# Side-chain chemistry at a minibinder interface with methionine synthase

The B12-binding N-terminal domain of human methionine synthase presents a binder with a mixed chemical problem. Its helices expose methionines and other nonpolar side chains alongside lysines, arginines and glutamates. A partner has to cover the nonpolar surface while accommodating charged groups that are costly to strip of water.

The target sequence is: QTDEWRNGPVEERLEYALVKGIEKHIIEDTEEARLNQKKYPRPLNIIEGPLMNGMKIVGDLFGAGKMFLPQVIKSARVMKKAVGHLIPFMEKEREETR

The starting design is a helical minibinder of 83 residues: DEELREAVEALAILATVAFYEAYRRTLPDSEEGREEQRRRLRELIEEEAREAGPEAARFLEEHPEIVEEALEFFDLLWERRRQ

Predicted structure:
Amino acid sequence: QTDEWRNGPVEERLEYALVKGIEKHIIEDTEEARLNQKKYPRPLNIIEGPLMNGMKIVGDLFGAGKMFLPQVIKSARVMKKAVGHLIPFMEKEREETR
Amino acid sequence: DEELREAVEALAILATVAFYEAYRRTLPDSEEGREEQRRRLRELIEEEAREAGPEAARFLEEHPEIVEEALEFFDLLWERRRQ
């Protein structure tokens, strides 16, 4: 089933969505990760972890000639949406730490 | 055009991710070091655009906001990493 990946942990779903260029759930999944403060106490942890891991896979495939620019564009859109969701919370974090 | 812009932006994002992953454990704690890393990232983005072709390279030159957005993202990551 094409939706089996939805049953995995959020970090694996984020990485999968980035590699496959799937935007449908990216805001929902990024917010789920953000709310798990035990695992991701800071929004930066989500960026450096699953989001960067997914984009690293994309970059490796692109450099190896196994993924082409149209797919890379889709992955980049997914990354931009996920990071864009986190930026306001990163700004709130800064204000709260005085 | 829109498709060319998205291609160049995607290349800039890939370059920024690769650059940050390579150096995040050794990022300098000085403004001088940060400025050097910003120059290196700009050069990497420009190189990636040139490798993609003359249209991408020209588009990047004509749209400096693309590089500036990448540098701002790098600055955000660098700043937040210091906790």

All structures and outcomes described here are computed, and none rests on a binding measurement. Each trial makes one or more substitutions in the reference, meaning the best design so far, and is compared with it. Substitutions are always in the binder, which initially meets the target through its first and fourth helices.

## The first helix and neighbouring contacts of the fourth

Trial 1, E21V, is predicted to impair binding. Valine lies against target M52 just as the glutamate does, but contacts shift farther back along the first helix, where binder E6 leaves target I73 and binder A7 leaves target L69. The contact at position 21 does not itself explain the loss.

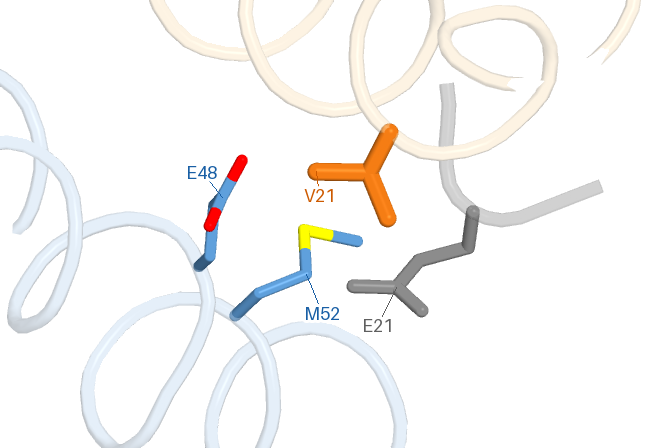
The E21V substitution beside target E48 and M52, with the old side chain in gray, the new one in orange and target residues in blue. Here and below, any dashes link polar atoms that lie close in one sampled model; a bond that most other predictions lack is treated as absent in the text.

Trial 2 combines V17L, R24K and R80D and is strongly disfavored by the calculation. Position 17 exchanges target M55 for M79. Lysine at 24 keeps the salt bridge to target E48 but lacks the arginine's hydrogen bond to that residue's backbone. On the fourth helix, aspartate at 80 pairs with target R42, yet gives up the backbone hydrogen bonds and approaches the like charge of target E93. Any of these changes could contribute.

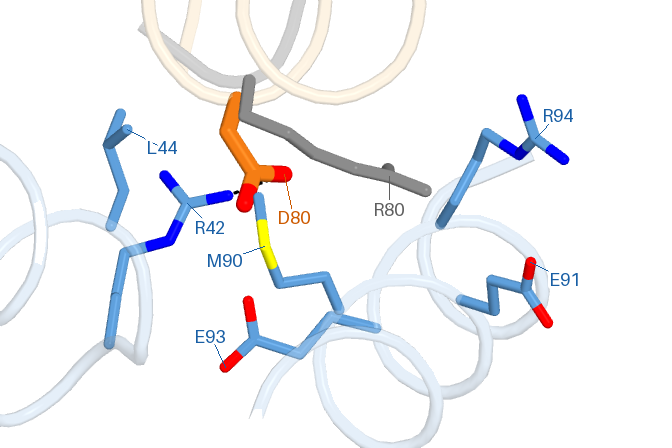
The R80D substitution among target R42, L44, M90, E93 and R94.

With A10I, I13M and R81K, trial 3 is predicted to bind much worse. Alanine at 10 nestles against target V72 and I73, whereas isoleucine meets A76 instead, and position 13 moves from target A76 to M79. Lysine at 81 preserves the salt bridge to target E48. Extra bulk at 10 may displace the first helix, although the trial does not isolate it.

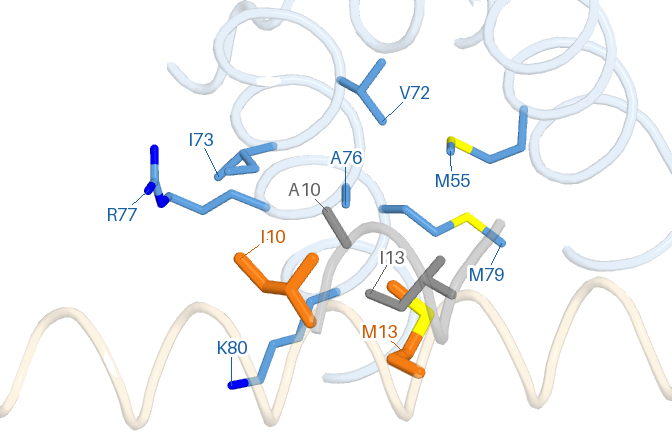
The I13M and A10I substitutions facing target V72, I73, A76, M79 and K80.

Trial 4 introduces A7Y, A10I and L14F, a set predicted to be very harmful. In the reference, binder A7 touches target L69, A10 meets target V72 and I73, and L14 fits among target G59, F62 and V72. The variant cannot be placed reliably, so its contacts are unknown. Since every substitution enlarges a side chain on this face, crowding is a plausible cause.

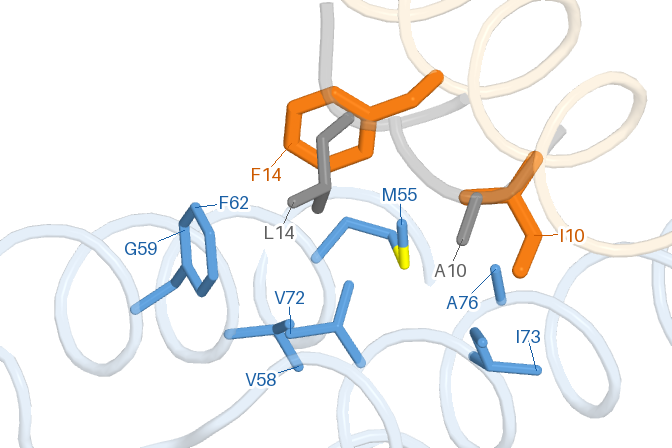
The L14F and A10I substitutions near target G59, F62, V72 and I73.

The calculation strongly disfavors trial 5, made of V17D, L76T and R80E. No dependable bound arrangement emerges. Binder V17 normally rests on target M52 and M55, and binder L76 on target M90. Placing a carboxylate among methionines is probably costly, but its effect cannot be separated from the shorter side chain at 76 or the reversed charge at 80.

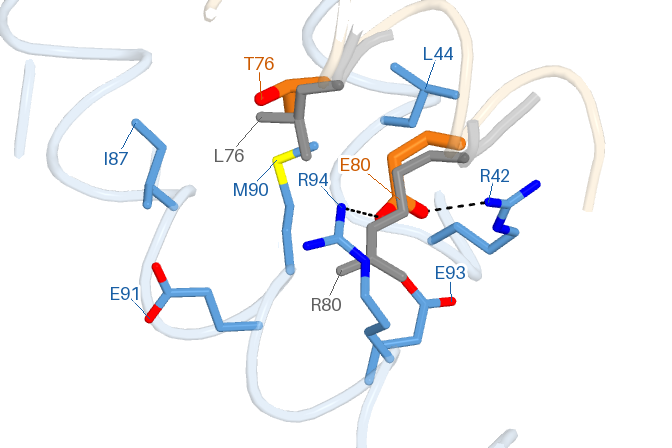
The R80E and L76T substitutions near target R42, I87, M90 and R94.

In trial 6, I13Y, L76M and L77M are predicted to impair binding severely. The original residues contact target A76 and K80, M90, and I47, respectively, and the variant's position on the target is too uncertain to describe. The replacements remain largely hydrophobic, which suggests that shape matters at one or more of these sites.

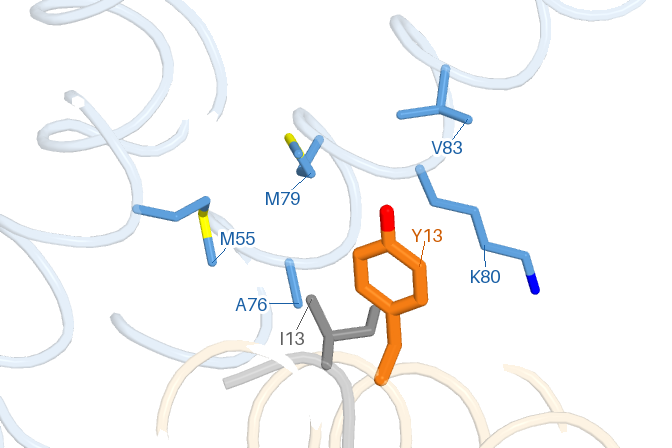
The I13Y substitution beside target M55, A76, M79, K80 and V83.

Trial 7 makes I13N alone and is predicted to bind far worse. Isoleucine presses against target A76 and K80, while asparagine only grazes M55, A76 and M79. The salt bridge from binder E9 to target K80 also disappears, as does the contact of binder L14 with target V72. Nonpolar packing at 13 therefore appears to help seat the surrounding helix.

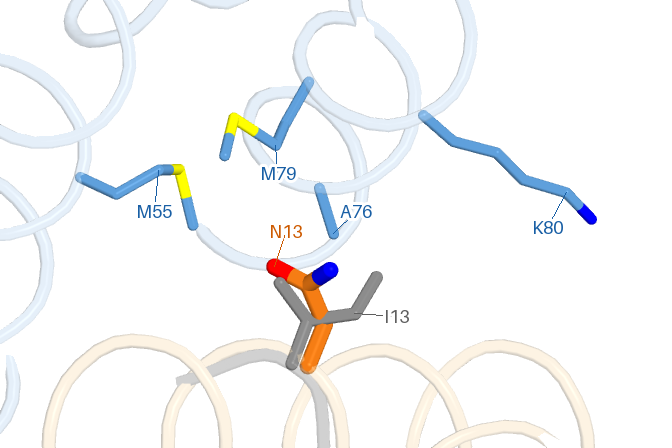
The I13N substitution beside target M55, A76, M79 and K80.

E6V, in trial 8, is strongly disfavored by the calculation. The glutamate lies along target I73 and forms a salt bridge with R77, and with valine the model finds no trustworthy placement for the binder. A short, branched, uncharged side chain cannot supply that ion pair, which may anchor this end of the helix. The starting design is still the reference.

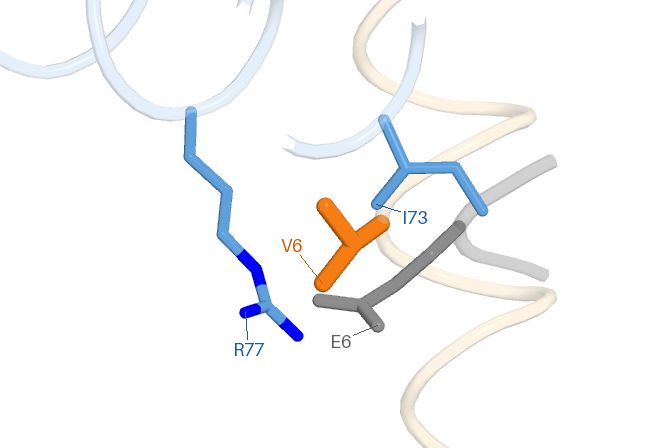
The E6V substitution next to target I73 and R77.

## The end of the fourth helix

Trial 9, R80A, is predicted to improve binding greatly. The arginine contacts target M90 and R94 and hydrogen-bonds to the M90 backbone, but holds its positive charge close to that of R94. Alanine keeps the hydrogen bond from its own backbone to target R42 and settles against L44. Binder R81 now reaches target L44 too, and binder Q83 bonds to target T97, although binder V17 loses target M52.

Relief of repulsion and a closer fit probably outweigh the lost contacts. The acidic residues tried earlier at 80 may simply exchange one repulsion for another, though other substitutions accompanied them. R80A is carried forward in the new reference.

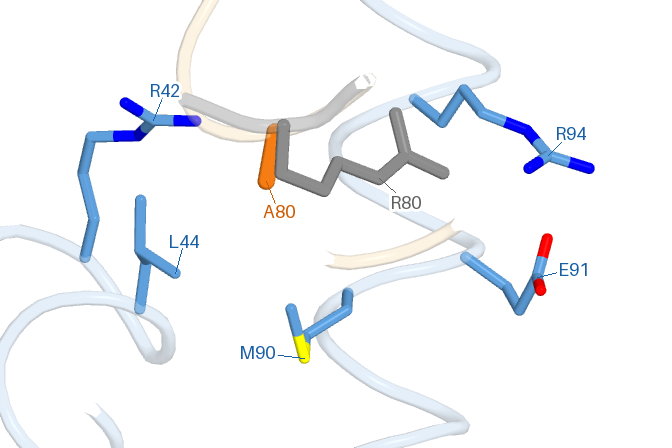
The R80A substitution among target R42, L44, M90, E91 and R94.

In trial 10, R81H is predicted to be harmless but no help. Arginine touches target L44 and forms a salt bridge with E48, whereas histidine offers a hydrogen bond to E48. A polar contact seems sufficient here, and the reference is retained.

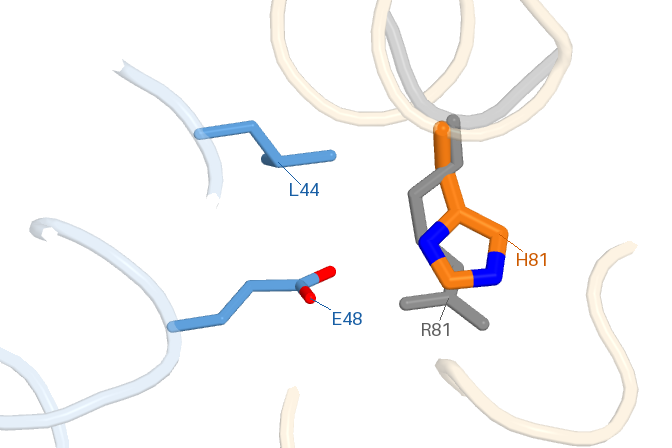
The R81H substitution beside target L44 and E48.

## The two ends of the interface

Trial 11 brings together E6Y, L11R and Q83D and is predicted to bind worse. Tyrosine at 6 retains target I73 without the salt bridge to R77. Arginine at 11 keeps target F62 but loses L69, and brings a charge to a nonpolar patch. At the other end, aspartate at 83 loses the hydrogen bond to target T97. Each substitution removes an interaction, so their shares are unresolved.

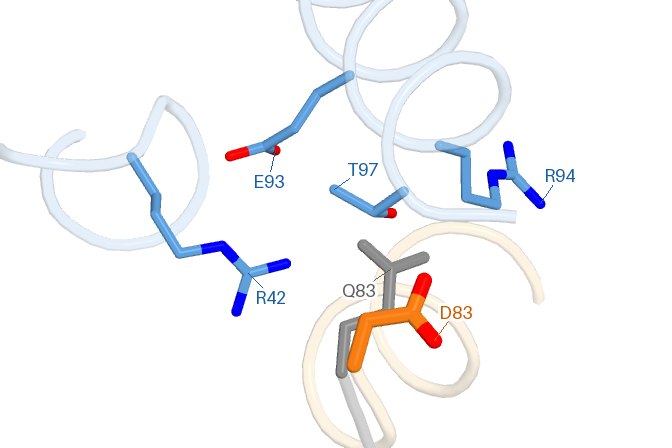
The Q83D substitution near target R42, E93, R94 and T97.

Trial 12, E6T, is predicted to be very harmful. Threonine only brushes target I73 and makes no salt bridge to R77. Farther along, binder I13 loses target K80 and binder L14 loses target V72. Together with the valine and tyrosine variants, this suggests that position 6 benefits from both the reach and the negative charge of glutamate.

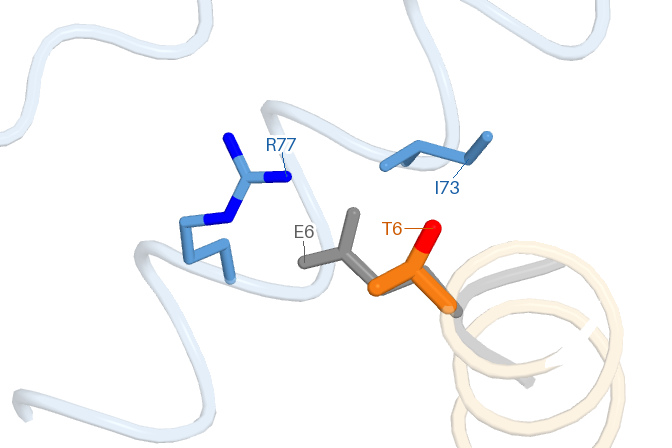
The E6T substitution next to target I73 and R77.

## The surface around target M52 and E48, and the supporting helices

The calculation favors trial 13, which comprises E21M, Y23V and V67A. Methionine at 21 keeps the contact with target M52 and adds K56, while binder V17 and L77 also close on target M52. Positions 23 and 67 have no persistent target contact before or after. A long, flexible nonpolar chain may cover this patch as the short valine of trial 1 cannot, but indirect effects of the other substitutions remain possible. All three enter the reference.

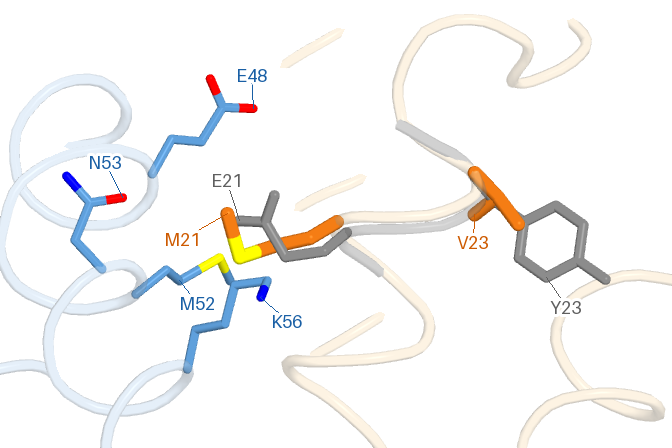
The E21M and Y23V substitutions, with target E48, M52, N53 and K56.

Trial 14, E65D, leaves predicted binding essentially unchanged. Neither acid at this fourth-helix position engages the target consistently, and the charge is conserved. Elsewhere, binder Q83 gains target R94 and binder M21 loses target K56, with no evident net effect. The substitution is not kept.

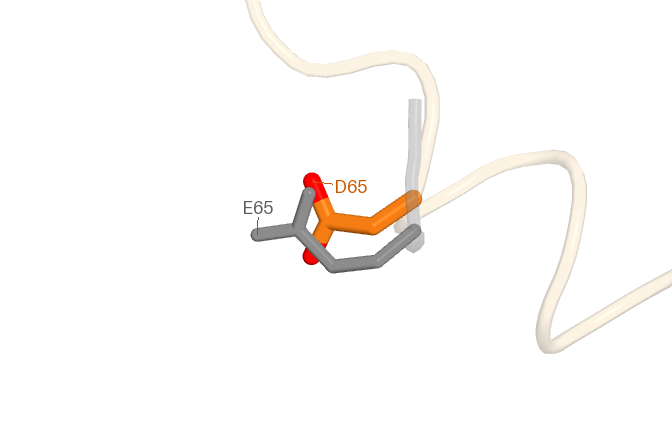
The E65D substitution, with no target residue near enough to be drawn.

R81K, tested alone in trial 15, is predicted to be neutral. Like arginine, lysine touches target L44 and pairs with E48, and it also lies against that glutamate. Binder M21 loses target K56 and binder L77 loses target I47. The reference stays, but this tolerance suggests that the loss in trial 3 arises mainly at positions 10 and 13, allowing for the different background.

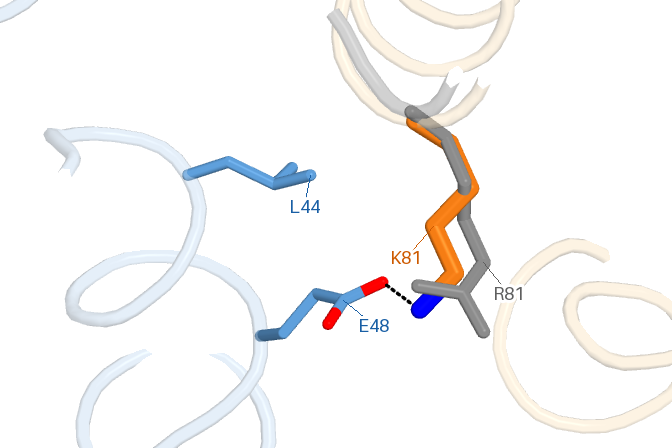
The R81K substitution beside target L44 and E48.

Trial 16 combines E43G, A56L and R81K and is predicted to bind slightly better. Lysine again preserves the arginine's interactions with target L44 and E48. Leucine at 56, on the third helix, makes a glancing contact with target L69 where alanine has no steady one, and position 43, on the second helix, forms no lasting contact either way. The contacts do not clearly account for the small gain. All three substitutions are kept.

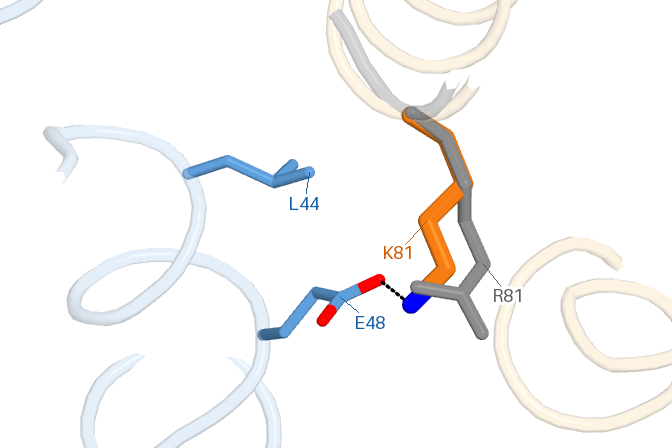
The R81K substitution of this combination, with target L44 and E48.

## The interface as a whole

The design from trial 16 is the best overall. It carries E21M, Y23V, E43G, A56L, V67A, R80A and R81K, has a confidently modelled interface, and is predicted to bind far better than the starting design.

Its sequence is: DEELREAVEALAILATVAFYMAVRRTLPDSEEGREEQRRRLRGLIEEEAREAGPELARFLEEHPEIAEEALEFFDLLWEAKRQ

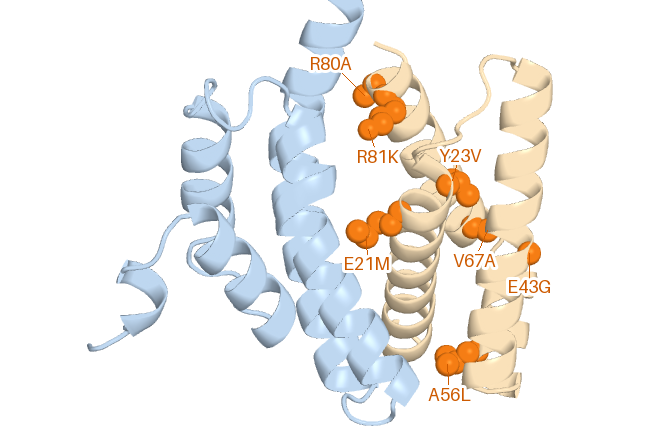
The final complex, with the target in pale blue, the binder in pale orange and side chains that differ from the start as orange spheres.

The predictions favor a closely fitted nonpolar face on the binder's first helix. A small A10 sits against target V72 and I73, L11 and L14 gather around target F62, I13 meets target A76 and K80, and V17 covers target M52 and M55. Methionine at 21 extends this face in a favored combination, whereas valine there is disfavored. On the fourth helix, binder F73, L76 and L77 add nonpolar cover over target V83, I87, M90, I47 and M52. Of these packing residues, I13 has the most direct support, and the case for most others rests on contacts or combined substitutions.

At the edges, the calculation favors glutamate at 6 opposite target R77 and a small neutral residue at 80, where alanine gives the clearest isolated gain. Target E48 receives polar partners from binder Y20, R24 and position 81, which accepts arginine, lysine or histidine. The predictions argue against short uncharged residues at 6, asparagine at 13 and a positive charge crowded against target R94. More tentatively, they also discourage added bulk around binder positions 10 and 14 and charges within the nonpolar face.